Engineer: The target is a helix-turn-helix protein from Xanthobacteraceae, possibly just one domain of it.

Target sequence: MQFPPVSVRQIAAACALLGLTRSELSARAGVEDAILAGLDRAPPDDILIETLRQTLEAAGVDFIDGGAPGVRLRPPPEGLRADQLNASNDG

Starting antibody Fv, numbered sequentially along each chain: VH: EVKLEESGGGLVQAGGSMKLSCVASGFSFLLYLMNWVRQSPEKGLEWVAEIYPEAYGSATHYAESVKGRFSISRDDSRSTVYLQMNNLRAEDTGIYYCTRTELFSPPPMDYWGQGTSVTVSS VL: DIVLTQSPASLAVSPGQRATISCRPSESVLINGTNYLNWFQQKPGQPPKLLIYAASNLHSGVPARFTGSGSGTDFSLNIHPMEEDDIAMYFCQQRKDGTITFGGGTKLEIK

Analyst: All structures and binding outcomes here are computed predictions, not measurements.

Engineer: Is VH p.Ala59Tyr / VL p.Thr99Asn an upgrade?

Analyst: No, more of a predicted sidegrade, so the starting design remains the template. In CDR-H2, Tyr59 reaches the target's Asn86 and Ala87, where alanine has no lasting contact, and VH Lys67 meets target Asn89. VL position 99 in CDR-L3 stays disengaged. The added contacts bring no net gain.

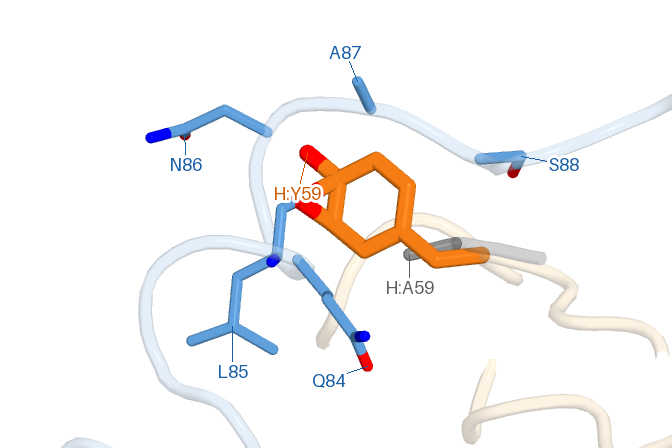
VH p.Ala59Tyr near target Asn86 and Ala87, with the old side chain gray, the new one orange and target residues blue. Each close-up shows one of several predicted models, with close polar atoms joined by dashes; the text goes by what most predictions agree on, which may be fewer bonds.

Engineer: Might VH p.Tyr56Trp / VL p.Lys96Tyr be expected to bind more poorly?

Analyst: Yes, far poorer binding is expected. In the template, CDR-H2 Tyr56 lies against target Leu73 and Pro76 and hydrogen-bonds to the Arg74 backbone, while CDR-L3 Lys96 only grazes target Gly79. The mutant cannot be placed reliably. Tryptophan may fit that site badly, but either substitution could be responsible.

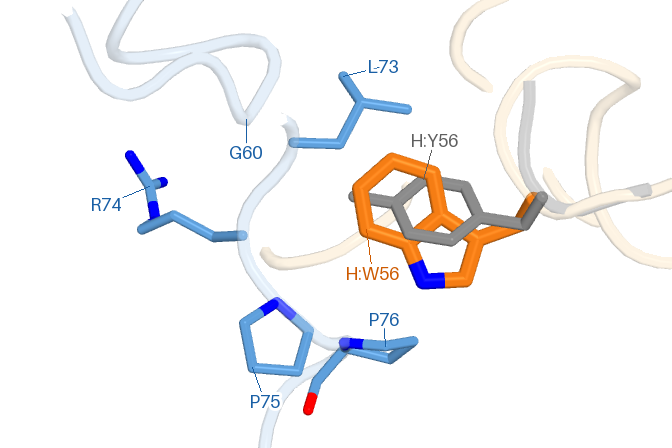
VH p.Tyr56Trp, overlaid on the template's pose, beside target Leu73, Arg74 and Pro76.

Engineer: Would VH p.Leu30Tyr be predicted to bind less well than the template?

Analyst: Yes, much weaker binding is predicted. Leu30 in CDR-H1 rests on the target's Gly19 and Leu20 loop, and with tyrosine no dependable binding mode emerges. A large, rigid ring may be hard to fit so close to the target's backbone.

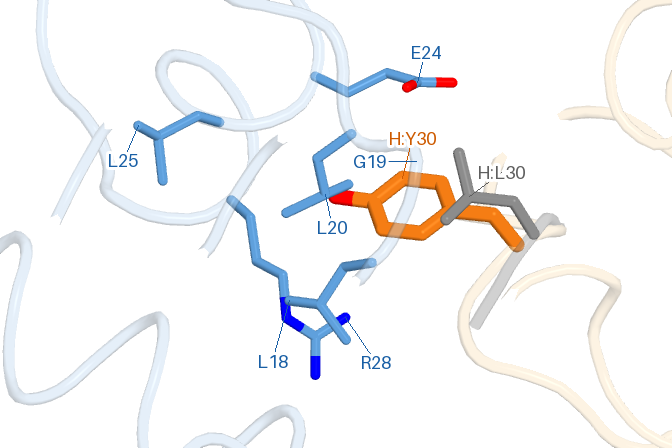
VH p.Leu30Tyr, overlaid on the template's pose, near target Gly19 and Leu20.

Engineer: Assume VH p.Tyr52Phe / VH p.Phe104His is introduced. Is binding predicted to drop?

Analyst: No, it's predicted to rise, and this mutant becomes the template. In CDR-H2, Phe52 keeps tyrosine's contact with target Pro76 and adds Leu80, a nonpolar pairing that plausibly suits a ring without a hydroxyl. In CDR-H3, the smaller His104 retains target Ala59, Gly60 and Arg74 but gives up Pro75 through Pro77.

The pose also shifts. VH Leu103 gains target Pro76 and VH Lys67 gains Asn89, while VH Leu31 leaves target Leu20 and VL Tyr36 leaves Glu78. Neither substitution can be credited alone.

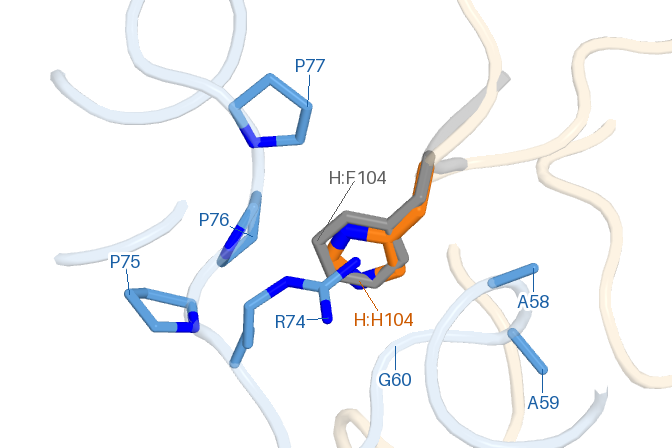
VH p.Phe104His with target Ala59, Gly60, Arg74 and Pro75 through Pro77.

Engineer: What happens to binding when the binder carries VH p.Leu31Phe?

Analyst: It is predicted to deteriorate sharply. Leu31 in CDR-H1 sits against target Leu18 and Arg28; phenylalanine keeps these and adds Leu20 and Ala59. The contacts don't explain the loss, though the ring may be crowding a space better shaped for leucine.

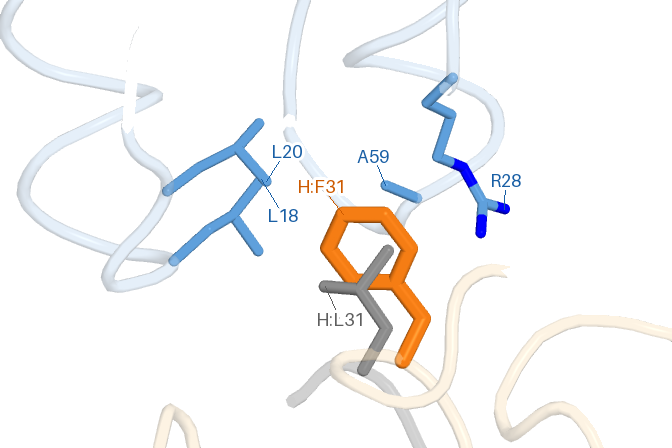
VH p.Leu31Phe among target Leu18, Leu20, Arg28 and Ala59.

Engineer: Any binding benefit from VH p.Tyr56Lys?

Analyst: None. It's a large predicted liability, and the complex has no trustworthy arrangement. Lysine offers no flat ring for target Leu73 and Pro76, and its flexible, charged tip is probably a poor stand-in for tyrosine's hydrogen bond to the Arg74 backbone.

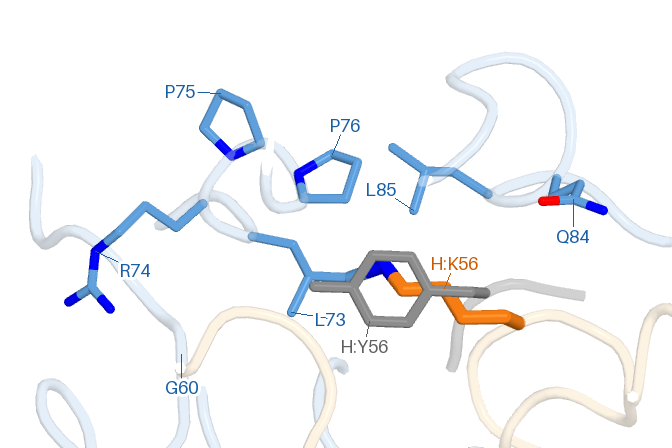
VH p.Tyr56Lys near target Leu73, Arg74 and Pro76.

Engineer: Is VH p.Leu30Tyr an upgrade on the current template?

Analyst: No, a predicted downgrade. This time tyrosine does find a place, keeping leucine's contacts with target Gly19 and Leu20 and adding a hydrogen bond to Glu24. However, VH Ala55 loses target Leu18. Accommodating the ring may cost more nearby than the new bond returns.

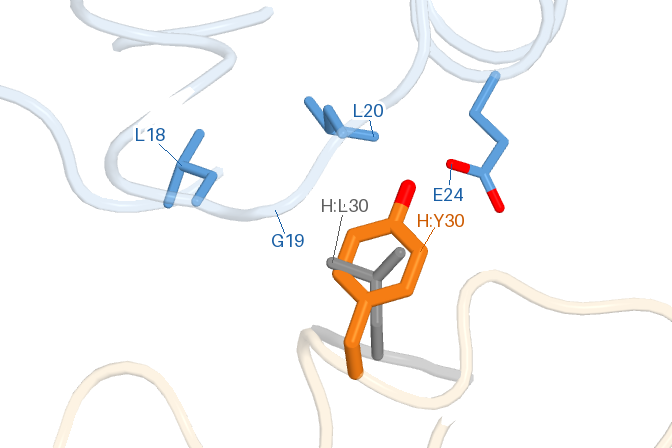
VH p.Leu30Tyr with target Gly19, Leu20 and Glu24.

Engineer: Might VH p.Phe52Lys be expected to bind more poorly?

Analyst: Yes, poorer binding is expected. Lysine still touches target Pro76 but lets go of Leu80. VH Leu33 picks up that leucine and VH Leu31 regains target Leu20, while VH Lys67 loses Asn89. The nonpolar patch of Pro76 and Leu80 seems to prefer a ring to a charged chain.

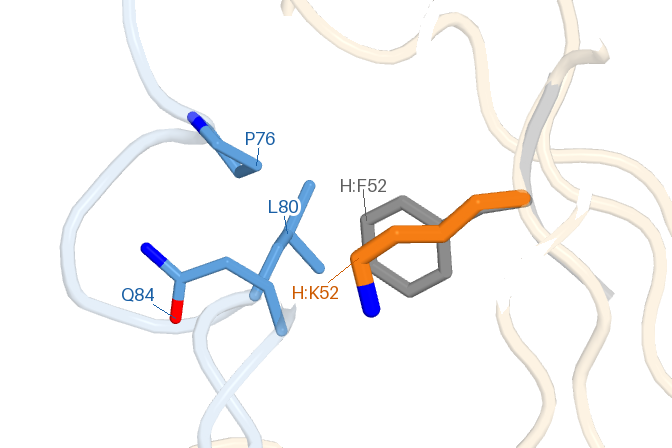
VH p.Phe52Lys near target Pro76 and Leu80.

Engineer: Would VL p.Arg95Lys be predicted to bind less well?

Analyst: Yes, weaker binding is predicted. Arg95 in CDR-L3 leans against target Leu80, which lysine only brushes. Since the positive charge is preserved, arginine's reach and broad, flat end are probably what matter.

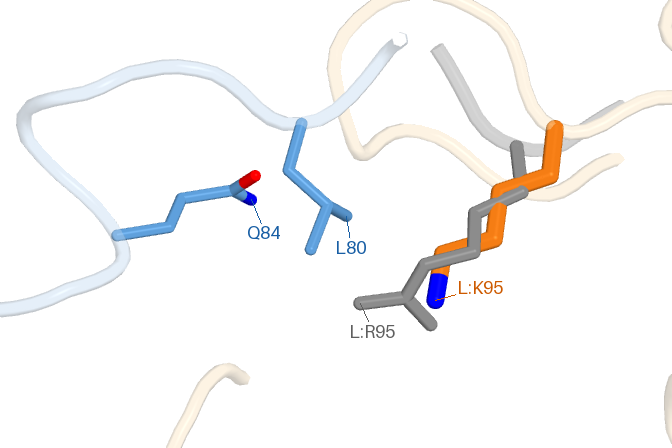
VL p.Arg95Lys near target Leu80 and Gln84.

Engineer: Assume VH p.Leu30Asn / VH p.His104Phe is introduced. Is binding predicted to drop?

Analyst: No, it's predicted to stay about level, and the template stands. Asn30 gives up target Leu20 but stays on Gly19 and hydrogen-bonds to its backbone. Phe104 recovers target Pro75 through Pro77. Elsewhere, VH Leu31 gains target Leu20, while VH Ala55 loses Leu18 and VH Lys67 loses Asn89. Both substitutions could be neutral, or they could cancel out.

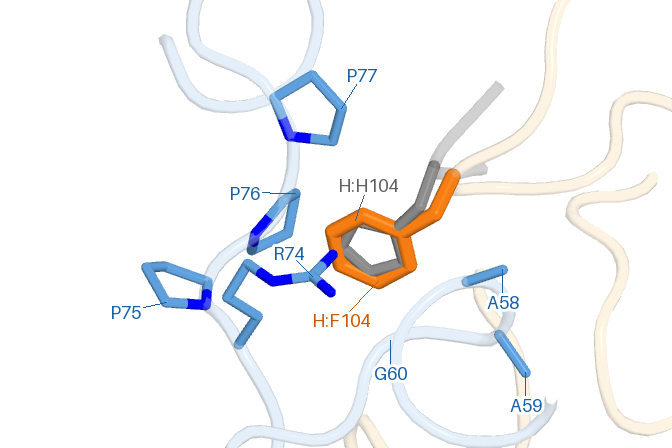
VH p.His104Phe with target Ala59, Gly60, Arg74 and Pro75 through Pro77.

Engineer: What happens to binding with VH p.Leu31Glu?

Analyst: It is expected to deteriorate a great deal, with no credible binding geometry found. Glutamate might look like a partner for target Arg28, but the leucine it replaces also covers target Leu18. A carboxylate likely sits poorly on that greasy surface, and Arg28 already forms a salt bridge with VH Glu102 in the starting design.

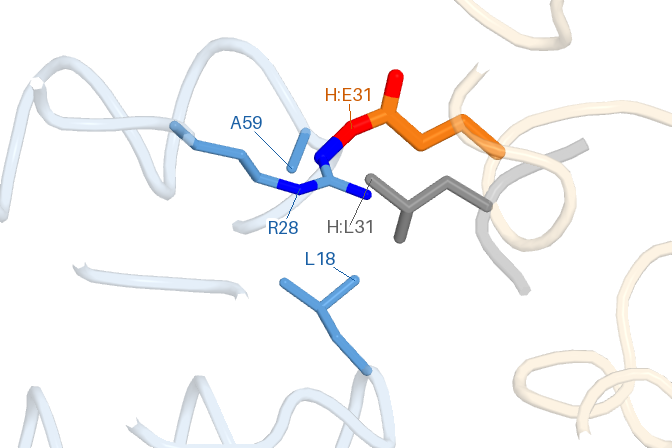
VH p.Leu31Glu near target Leu18, Arg28 and Ala59.

Engineer: Any binding benefit from VH p.Ser28Thr?

Analyst: Yes, a predicted benefit, and this mutant is the new template. Serine at this CDR-H1 position only skims the target's Arg28, whereas threonine settles against it. The extra methyl group probably fills a small gap beside that helix while keeping the hydroxyl.

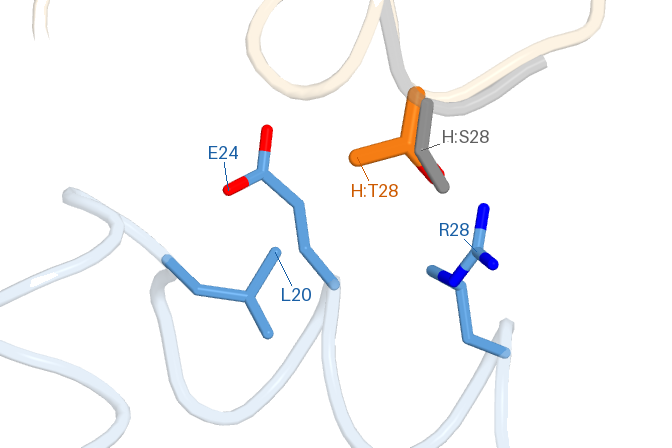
VH p.Ser28Thr near target Glu24 and Arg28.

Engineer: Is VH p.Tyr56Phe an upgrade?

Analyst: No, a severe predicted downgrade, with no reliable placement on the target. Phenylalanine keeps the ring that meets target Leu73 and Pro76 and lacks only the hydroxyl. That points to the hydrogen bond with the Arg74 backbone as an anchor, consistent with the tryptophan and lysine mutants.

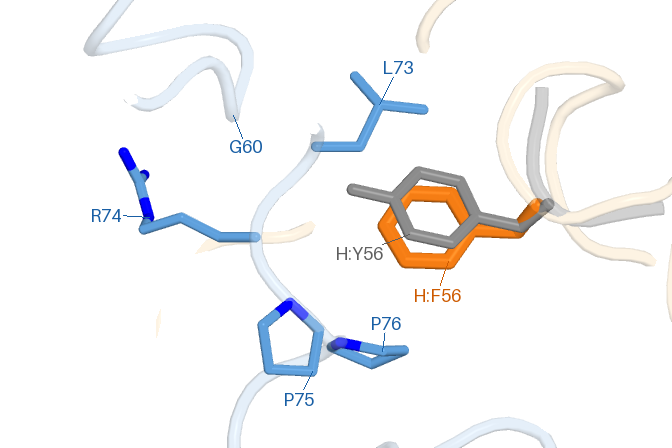
VH p.Tyr56Phe, overlaid on the template's pose, beside target Leu73, Arg74 and Pro76.

Engineer: Might VH p.Leu30Val be expected to bind more poorly?

Analyst: No, it is expected to bind better, and it becomes the template. Valine stays on target Gly19 and releases Leu20, which neighboring VH Leu31 takes up. A compact side chain may let CDR-H1 seat more comfortably, which also fits tyrosine's poor showing here.

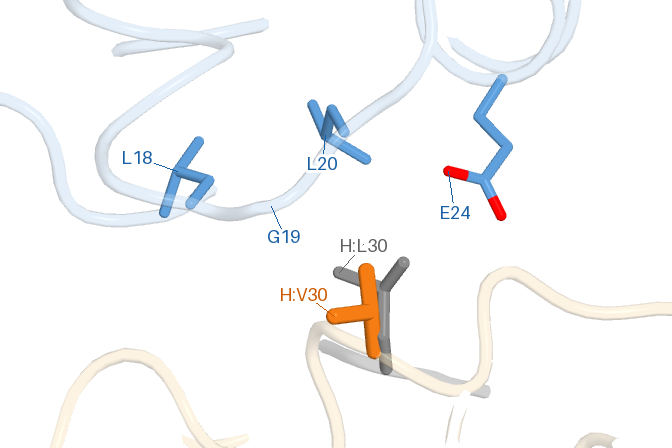
VH p.Leu30Val near target Gly19 and Leu20.

Engineer: Would VH p.His104Gln / VL p.Tyr36Leu be predicted to bind less well?

Analyst: Yes, weaker binding is predicted. Gln104 keeps target Ala59 and Gly60 and trades histidine's packing against Arg74 for hydrogen bonds to the Arg74 and Pro75 backbone. In CDR-L1, the template's Tyr36 touches target Gly79 and hydrogen-bonds to its backbone, but leucine merely grazes Glu78 and Gly79.

VH Ala55 also loses target Leu18, and VH Tyr62 and Lys67 both lose Asn89. The missing tyrosine bond is a plausible cause, but the substitutions can't be separated.

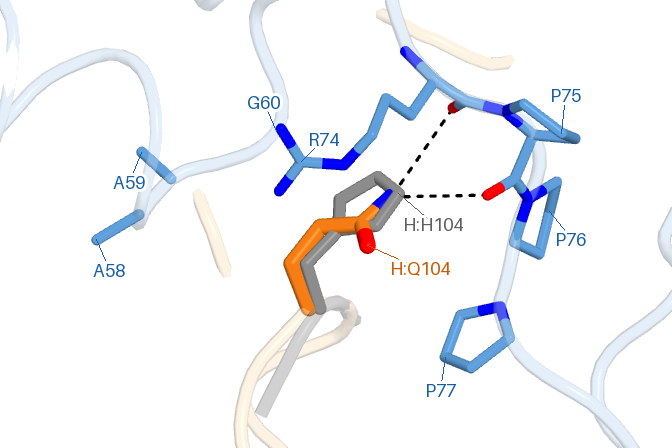
VH p.His104Gln with target Ala59, Gly60, Arg74 and Pro75.

Engineer: Assume VH p.His104Phe / VL p.Arg95Gln is introduced. Is binding predicted to drop?

Analyst: Yes, it's predicted to drop. Phe104 again extends over target Pro75 through Pro77, but Gln95 has only a faint touch on Gly79 and Leu80, where arginine sits firmly against Leu80. VH Glu50 gains a salt bridge to target Arg81 and VH Tyr56 reaches Leu85, yet VH Leu103 loses Pro77 and VL Tyr36 loses its bond to Gly79. Given the lysine result at VL position 95, losing arginine is the likelier cause, though this pair doesn't isolate it.

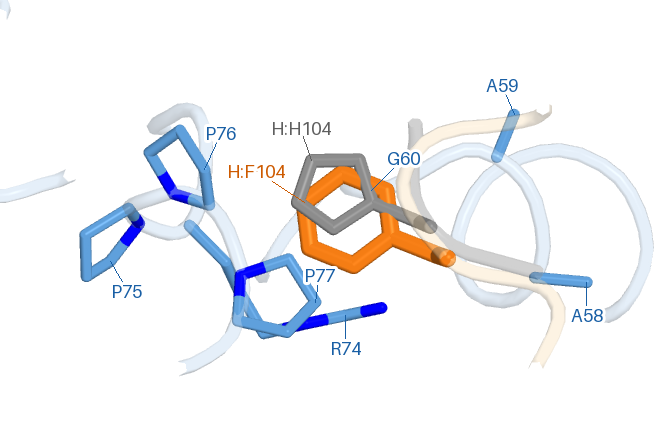
VH p.His104Phe beside target Arg74 and Pro75 through Pro77.

Engineer: What happens to binding with VL p.Asn32Ser?

Analyst: It is expected to stay level, so the template is kept. Asn32 in CDR-L1 both touches and hydrogen-bonds to target Glu78. Serine preserves just the bond, which suggests that a small polar donor is enough.

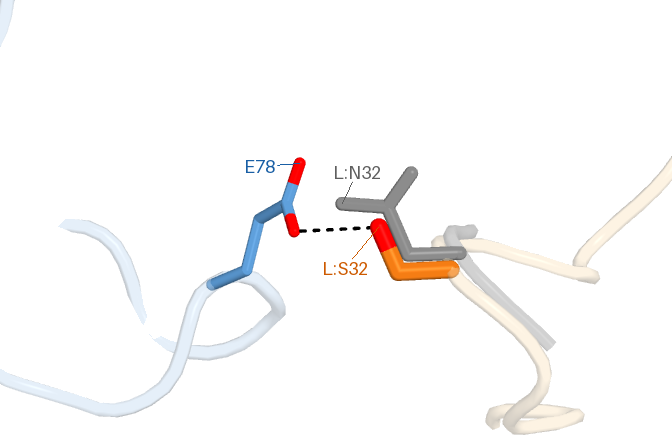
VL p.Asn32Ser beside target Glu78.

Engineer: Any binding benefit from VH p.Glu54Gln?

Analyst: No benefit and no harm are predicted, and the template is unchanged. Neither residue at this CDR-H2 position makes lasting contact with the target, so removing the charge presumably matters little.

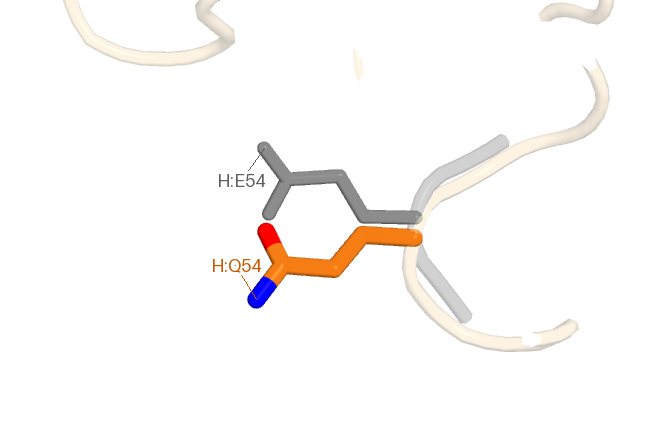
VH p.Glu54Gln, with no target residue close enough to be drawn.

Engineer: Which design comes out best overall?

Analyst: The one carrying VH p.Ser28Thr / VH p.Leu30Val / VH p.Tyr52Phe / VH p.Phe104His, with VL unchanged. It is predicted to bind far better than the start, although confidence in its modeled interface is only moderate.

Final sequence: VH: EVKLEESGGGLVQAGGSMKLSCVASGFTFVLYLMNWVRQSPEKGLEWVAEIFPEAYGSATHYAESVKGRFSISRDDSRSTVYLQMNNLRAEDTGIYYCTRTELHSPPPMDYWGQGTSVTVSS VL: DIVLTQSPASLAVSPGQRATISCRPSESVLINGTNYLNWFQQKPGQPPKLLIYAASNLHSGVPARFTGSGSGTDFSLNIHPMEEDDIAMYFCQQRKDGTITFGGGTKLEIK

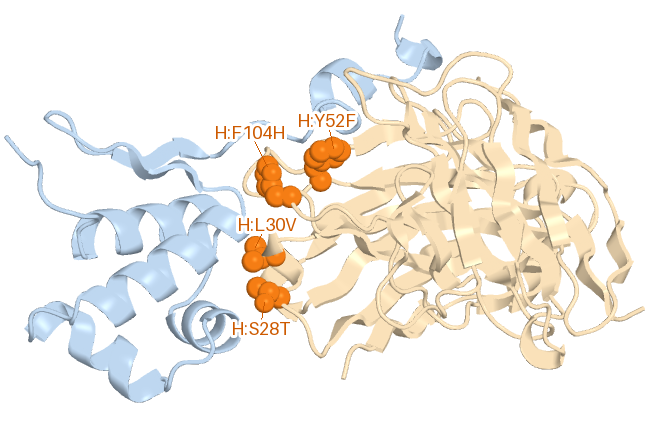
The whole final complex, with the target pale blue, the binder pale orange and side chains that differ from the start as orange spheres.

Engineer: So what does this target want from a binder?

Analyst: The predictions favor close fits along two regions. On the target's stretch from Leu73 to Leu80, they favor tyrosine at VH 56, with both its ring and its hydroxyl, and the long, flat-ended VL Arg95 against Leu80. Nonpolar VH Phe52 and Leu103 cover Pro76 and Leu80, and VH His104 meets Ala59, Gly60 and Arg74, though histidine's own advantage over phenylalanine is unresolved. VL Tyr36 bonds to the Gly79 backbone, and either asparagine or serine at VL 32 serves Glu78.

Around target Leu18, Gly19, Leu20 and Arg28, they favor modest side chains: threonine at VH 28, valine at VH 30 and leucine at VH 31, with VH Glu102 pairing with the arginine.

They disfavor aromatic bulk at VH 30 and 31, glutamate at VH 31, lysine at VH 52, and replacing VH Tyr56 or VL Arg95. Extra contacts alone are a poor guide, since several mutants gain them with no improvement in predicted binding.